Substitutions in a minibinder against (R)-2-haloacid dehalogenase

The target was (R)-2-haloacid dehalogenase from Pseudomonas putida.

Target sequence: MNLPDNSIHLQLPRPVCEAIIRPVPEHRADQELSEIYRDLKATFGVPWVGVITQAVAYYRPFFAEAWRRFAPSAKTHFFERASDDIRIRSWELMGQSFVIEGQTDRLREMGYSVREIGQIRAVLDIFDYGNPKYLIFATAIKEGLLSGRTFGGAAGDARCHFPRSPICQIDPIPVMVEEHHAGGTLSQVYADIKQTLQLPFINSDYKAMARWPSYLEQAWGALKPCIDTPAYQAGRFDINARALAALDALPTAYRMSRDDALQAGLSEAQTDELIQVISLFQWMLSGLVLNVTHFKQQALK

Starting binder sequence: GEIESYSDKRFRKKIEQSLDYLRKNKDSKDKNVLKEMDDIKKFLKTRSKTNYPVMKEYKEEIKEILKEI

The two are predicted to dock like this:
């Protein structure tokens, strides 16, 4: 897909972020924020609040309004299909670009049971399903703040307005190993992930995989050579282009400009911080989608 | 011993419902139905050749329906 000349929104290099990232985890959320987190999880059909969402929630009046404006589109067949499309495209891209060796036999040799490998696959499914939804939402926030445009809901574009049924059954939240609980080899794997990905945090995906620390080490080692290769970069571009296309076609109009952030209650300084934070997370999420694809293809062969 | 996630179960159900919708409504002239049909066809067409596990199960059925409609 070709995009307009102002395709700065598809930047492949890591954005500059000097802002300190201050995520608000679920257990520290007050009653109002907890209700928003619950609605988001029910709407996306996921059992966890992504670190992107926790980071944006630090800017509470903005986050509350952004979710209010985005949620109607997220409750449609369109949003499900757009998310599925990104997930399946990532599968195609990674399988076409890299020889991804199966890890099932190696995991068995390491002592993992058939049941444990099934649990690993189920955990990967959770993130493989949810990450594209977080990517579209992050892209909406970033693009709204940077461009001030209204996305979707345009006159004559009613093609994807059909709401879906509420999602009634959601996978259980995976067990996660937090950084401060990681010792020994796991701590070294987490450090390598942060250094390689150039991030000051560990995503929930890796924390869930760390329930099986030697599995995470093996899976990360298999993925790492792919990161930042030309094929991987082309994959990021394709995934970002699809997220932007989904944003342009949202069933309900979404706009959260810089002015909207100020009207919601943010200072200019807070809005500048938020733009840096969301830009980093939007950039990171396109890679995370590809990374989980790689892990899933390893685990299924 | 397979553990199937609810997200995979939902995806499988979505594919089946999409195919059923196309079959049920193939001769419709209702504008809203035609819009939904087009959205479903676009979704399925972009994925008709994928190796994605759940989609692979429906690959031939998708090809057949897209030829008819």
């Amino acid at each position: 897909m070709n995009l307009p000349d102002n395709s700065i929104h598809l930047q492949l290099p890591r954005p500059v972020c000097e802002a300190i990232i201050r995520p608000v985890p679920e257990h520290r959320a007050d009653q109002e924020l907890s209700e928003i987190y619950r609605d988001l999880k029910a709407t996306f059909g996921v059992p966890w609040v992504g670190v992107i969402t926790q980071a944006v929630a630090y800017y509470r009046p903005f986050f509350a309004e952004a979710w209010r404006r985005f949620a109607p589109s997220a409750k449609t067949h369109f949003f499900e299909r757009a998310s599925d499309d990104i997930r399946i495209r990532s599968w195609e891209l990674m399988g076409q670009s890299f020889v991804i060796e199966g890890q099932t036999d190696r995991l068995r040799e390491m002592g993992y049971s058939v049941r444990e490998i099934g649990q690993i696959r189920a955990v990967l499914d959770i993130f493989d399903y949810g990450n594209p939804k977080y990517l579209i939402f992050a892209t909406a926030i970033k693009e709204g703040l940077l461009s001030g445009r209204t996305f979707g809901g345009a006159a004559g574009d009613a093609r994807c307005h059909f709401p879906r049924s509420p999602i009634c059954q959601i996978d259980p939240i995976p067990v996660m190993v937090e950084e401060h609980h990681a010792g020994g080899t796991l701590s070294q794997v987490y450090a390598d992930i942060k250094q390689t990905l150039q991030l000051p945090f560990i995503n929930s995906d890796y924390k869930a995989m760390a329930r099986w620390p030697s599995y995470l080490e093996q899976a990360w080692g298999a993925l790492k050579p792919c990161i930042d290769t030309p094929a991987y970069q082309a994959g990021r571009f394709d995934i970002n282009a699809r997220a932007l296309a989904a944003l342009d076609a949202l069933p309900t109009a979404y706009r959260m400009s810089r002015d909207d952030a100020l009207q919601a209650g943010l200072s200019e300084a807070q809005t500048d911080e938020l733009i840096q934070v969301i830009s980093l997370f939007q950039w990171m999420l396109s890679g995370l989608v590809l990374n989980v694809t790689h892990f899933k293809q390893q685990a299924l062969k | 011993g397979e553990i199937e996630s609810y997200s995979d179960k939902r995806f499988r159900k979505k594919i089946e419902q999409s195919l059923d919708y196309l079959r049920k409504n193939k001769d419709s002239k209702d504008k809203n139905v035609l819009k939904e049909m087009d959205d479903i066809k676009k979704f399925l067409k972009t994925r008709s050749k994928t190796n994605y596990p759940v989609m692979k199960e429906y690959k031939e059925e998708i090809k057949e329906i897209l030829k008819e409609i």

All structures and binding effects described here were predicted by computation, and none was measured.

The first trial was Arg47His, in the binder's second helix, where arginine formed a salt bridge with target Asp85 and lay against Ile88. The calculation favored it, and it became the baseline, the design on which further substitutions were made. Histidine hydrogen-bonded to Asp85 and touched both target residues, suggesting that a compact polar side chain could serve here without a full positive charge.

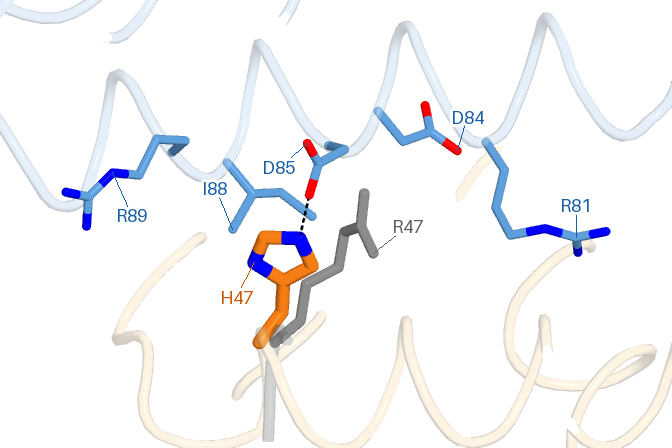
Arg47His, with the old side chain in gray, the new one in orange, and target Arg81, Asp84, Asp85, Ile88 and Arg89 in blue. The close-ups each come from a single predicted structure, whose polar contacts are dashed; the text follows the consensus of the predictions, so the two can differ.

Ser18Asp changed a first-helix serine that had no lasting contact with the target. The result was a predicted gain, and it was carried forward. Aspartate formed a salt bridge with target Arg81, so the benefit probably came from giving that arginine a polar partner at a previously idle position.

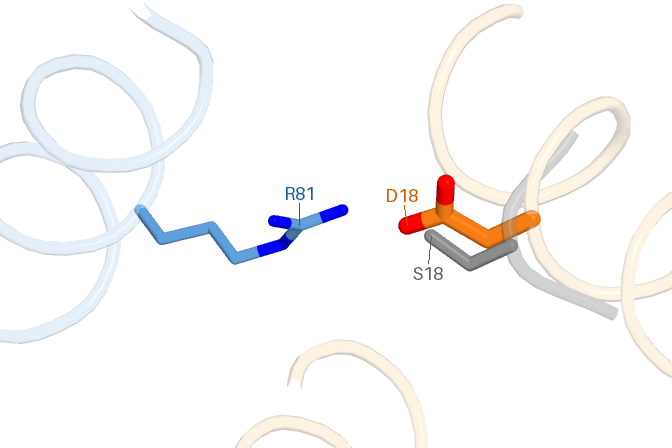
Ser18Asp beside target Arg81.

Tyr52Phe removed the hydroxyl from a binder loop residue that hydrogen-bonded to target Arg87 and Lys296 and rested against Arg87, Ile88 and Trp91. It was strongly disfavored by the calculation and was dropped. No reliable bound structure emerged, though the hydroxyl's bonds may have helped hold this particular baseline in place.

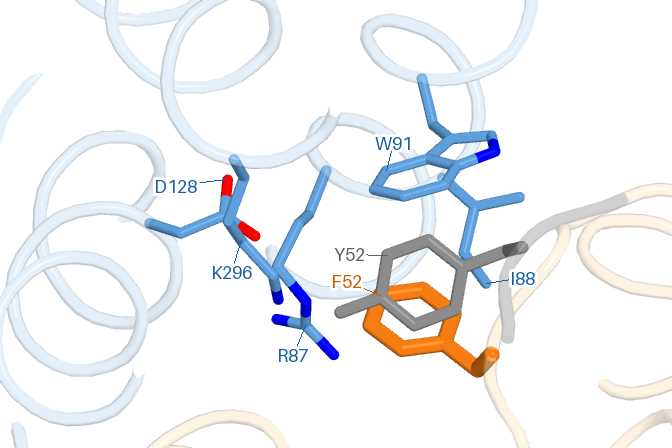
Tyr52Phe overlaid on the baseline's pose, with target Arg87, Ile88, Trp91 and Lys296.

In the same loop, Thr50Ser trimmed a threonine that touched target Ile88 and Glu92 and hydrogen-bonded to the latter. Predicted binding was essentially unchanged, and threonine stayed. Serine only grazed those residues, which implied that the threonine's contacts contributed little.

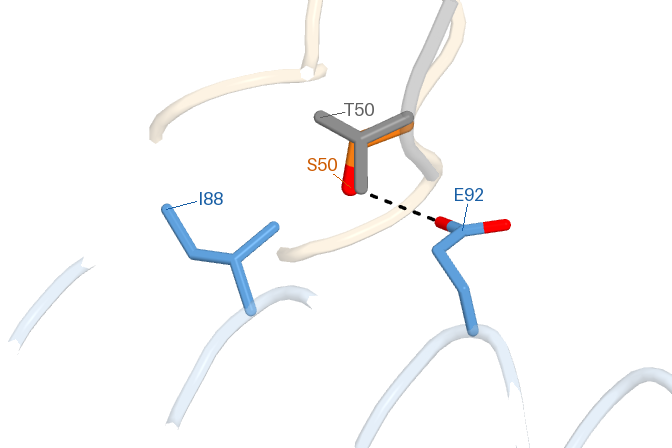
Thr50Ser beside target Ile88 and Glu92.

Ile3Tyr + Tyr52His altered two loop positions. Binder Ile3 lay against target Gly118 and Gln119, while Tyr52 made the contacts described above. The pair was computed to be unfavorable and was set aside. Tyr3 found no stable partner, and His52 stayed on target Ile88 and Trp91 without the hydrogen bonds. Binder Tyr6 also came away from target Gln169 and Asp171. Either substitution could have been responsible.

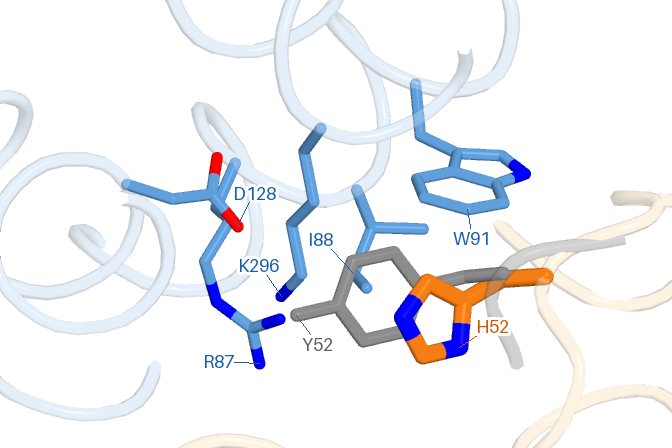
Tyr52His among target Arg87, Ile88, Trp91 and Lys296.

Next came Phe11Leu + His47Asn. In the first helix, Phe11 touched target Asp84 and Ile88; in the second, His47 touched Asp85 and Ile88 and hydrogen-bonded to Asp85. This variant was expected to be a stronger binder and became the baseline. Leu11 touched only Asp84, while Asn47 kept the hydrogen bond and the Ile88 contact. The binder also shifted, bringing its Tyr6 against target Tyr129 and into hydrogen bonds with Gly45 and Asp125. Two like-charge pairs separated: binder Asp8 from target Asp125, and binder Lys35 from target Arg159. Smaller side chains may have allowed better seating, but neither substitution could be credited alone.

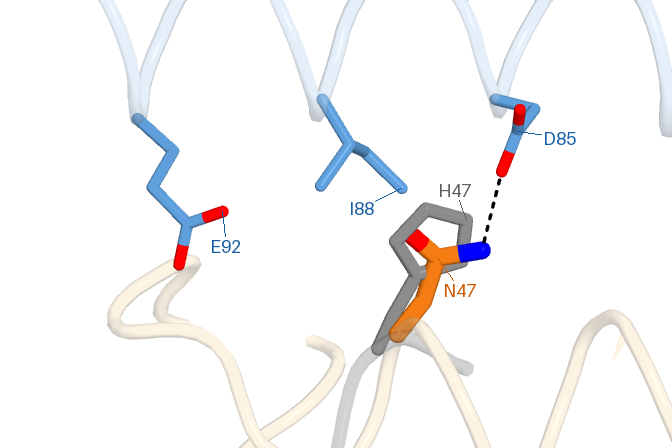
His47Asn with target Asp85, Ile88 and Glu92.

Lys14Ser + Lys35Arg replaced a first-helix lysine lying along target Glu80 and Arg81 and a second-helix lysine touching target Ala155. A large predicted loss followed, and both lysines were retained. The variant could not be placed with confidence. Serine's short reach was a plausible cause, although the arginine might also have interfered.

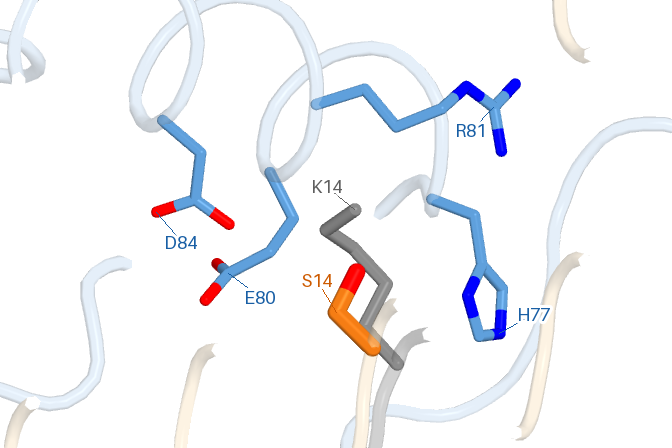
Lys14Ser overlaid on the baseline's pose, near target His77, Glu80, Arg81 and Asp84.

Ser5Gly + Lys35Ala shortened the same lysine beside target Ala155 and removed a loop side chain that hydrogen-bonded to target Asp125. The combination was predicted to diminish binding sharply and was discarded. There was no dependable complex to inspect. Glycine would forfeit the side-chain bond and could loosen the loop, but its effect could not be separated from that of losing Lys35.

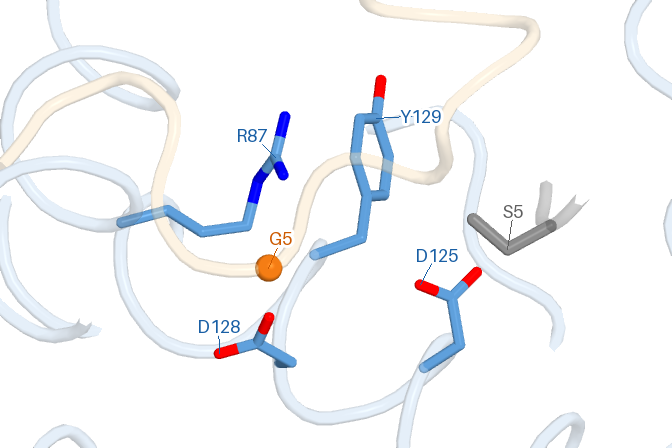
Ser5Gly overlaid on the baseline's pose, near target Arg87, Asp125, Asp128 and Tyr129.

Tyr6Asp + Arg10Glu put two acids into the first helix. Binder Tyr6 had leaned on target Tyr129 and hydrogen-bonded to the Gly45 backbone and, through its own backbone, to Asp125. Binder Arg10 had formed a salt bridge with target Glu80 and a hydrogen bond with Tyr129, while sitting near the positive Lys133 and Arg164. The calculation heavily disfavored the pair, so the baseline stood. No trustworthy placement was found. Lost ring packing and repulsion from target Glu80 and Asp125 may have outweighed any attraction to those positive neighbors.

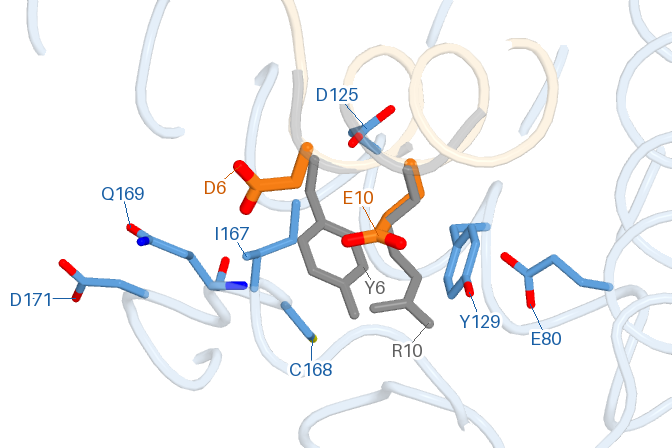
Tyr6Asp + Arg10Glu overlaid on the baseline's pose, with target Glu80, Asp125, Tyr129, Gln169 and Asp171.

Tyr52Phe was then tried on the current baseline, where the tyrosine still lay on target Ile88 and Trp91 but hydrogen-bonded only to Arg87. It was computed to be about neutral, and tyrosine was kept. Phenylalanine preserved both ring contacts. The hydroxyl perhaps mattered less once the binder had shifted and the bond to target Lys296 was already absent. The same substitution thus had very different predicted costs in two closely related designs.

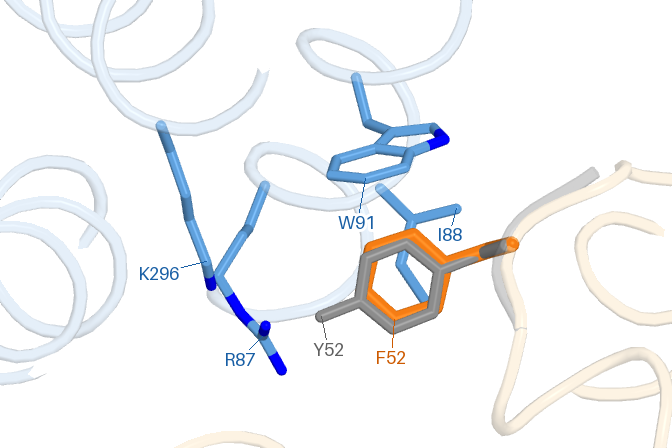
Tyr52Phe with target Arg87, Ile88, Trp91 and Lys296.

Asp8Ser changed a first-helix residue that only brushed target Arg87. The variant was expected to be a weaker binder and was not adopted. Serine made no persistent contact. Elsewhere, binder Arg10 traded its salt bridge with target Glu80 for a hydrogen bond to the Gly45 backbone, and binder Tyr6 touched target Asp171. These contacts did not clearly explain the loss.

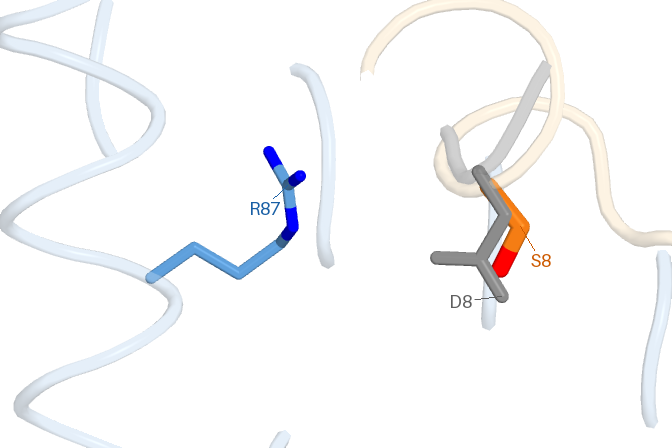
Asp8Ser near target Arg87.

Leu11Lys introduced a charge where the first-helix leucine rested against target Asp84. It was computed to be highly unfavorable, and leucine remained. The calculation gave no credible bound arrangement. Although Asp84 might have offered a salt bridge, lysine probably paid too much to shed water near the target's hydrophobic Ile88 and positive Arg87.

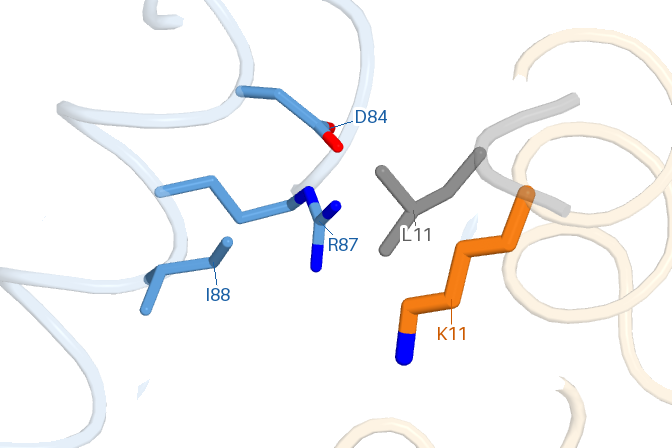
Leu11Lys overlaid on the baseline's pose, with target Asp84, Arg87 and Ile88.

In the second helix, Glu36Leu replaced a glutamate that formed a salt bridge with target Arg81. The predicted loss was large, and the baseline was left alone. Leucine settled against target Phe162, the binder shifted, and its Tyr6 and Arg10 lost their respective bonds to target Gly45 and Glu80. The hydrophobic contact apparently could not replace a charge pair that helped position the binder.

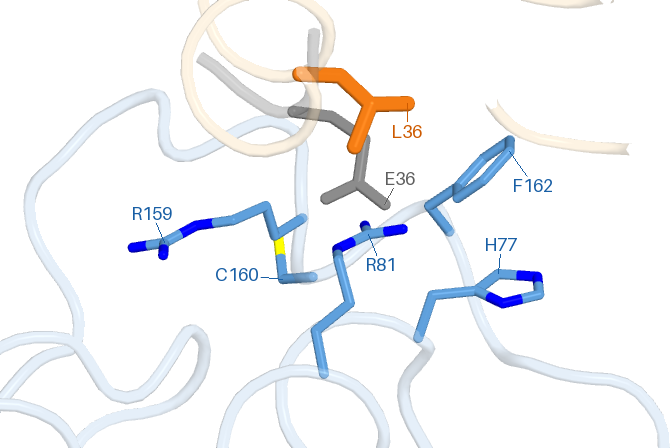
Glu36Leu among target His77, Arg81, Arg159 and Phe162.

Asp18Glu lengthened the first-helix acid paired with target Arg81. The calculation showed no real preference, so aspartate stayed. Glutamate kept the salt bridge and added packing against the arginine, suggesting that either length fitted. Binder Arg10 again exchanged target Glu80 for the Gly45 backbone, also reaching that of Gln169, so losing its salt bridge was not always costly.

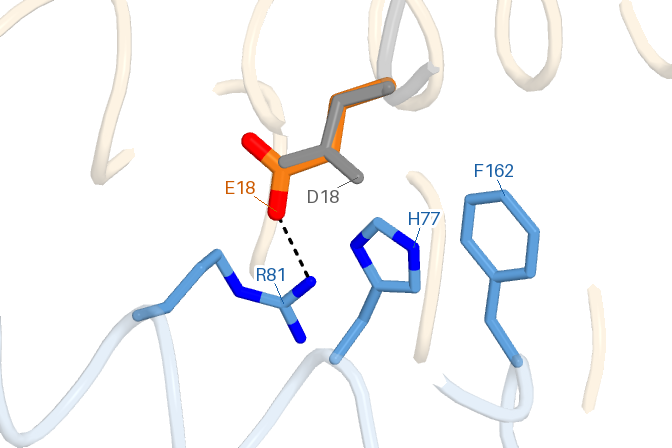
Asp18Glu with target His77, Arg81 and Phe162.

Asp18Asn removed the charge from that same partner of target Arg81. Predicted binding held about level, and aspartate was again retained. Asparagine hydrogen-bonded to Arg81, while binder Lys14 replaced Arg10 in the salt bridge with target Glu80 and binder Tyr6 lost its contacts with Gly45 and Tyr129. A hydrogen-bond acceptor at position 18 seemed sufficient, although these rearrangements blurred the comparison.

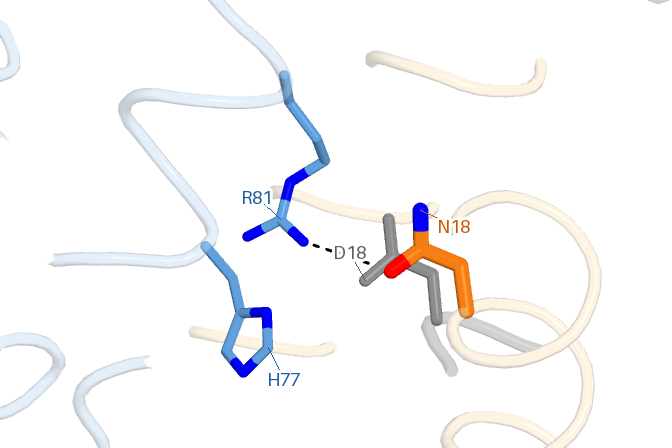
Asp18Asn beside target His77 and Arg81.

The best design overall carried Phe11Leu + Ser18Asp + Arg47Asn. It was strongly favored over the start by the calculation, and its interface was predicted with confidence.

Final binder sequence: GEIESYSDKRLRKKIEQDLDYLRKNKDSKDKNVLKEMDDIKKFLKTNSKTNYPVMKEYKEEIKEILKEI

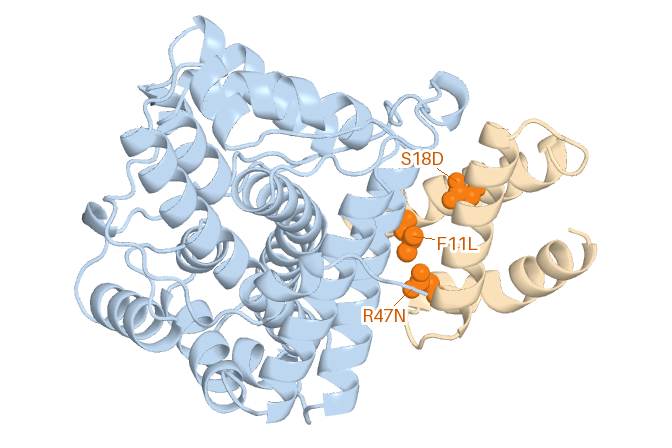
The final complex, with the target in pale blue, the binder in pale orange, and side chains that differ from the start as orange spheres.

Taken together, the predictions favored a binder that gave target Arg81 polar partners: glutamate at position 36, and aspartate, glutamate or asparagine at 18. Along the target's Asp84, Asp85 and Ile88, they preferred a compact hydrogen-bonding residue at binder position 47 together with a nonpolar one at 11. Position 52 set an aromatic ring against target Ile88 and Trp91, with tyrosine the safer choice across baselines, while position 50 accepted threonine or serine.

The predictions also favored keeping binder Ser5, Tyr6 and Arg10 near target Asp125 and Tyr129, along with binder Lys14 and Lys35, though that evidence came only from paired substitutions. They argued against lysine at 11, leucine at 36, acids at both 6 and 10, and serine in place of Asp8, despite that residue's faint contact with the target.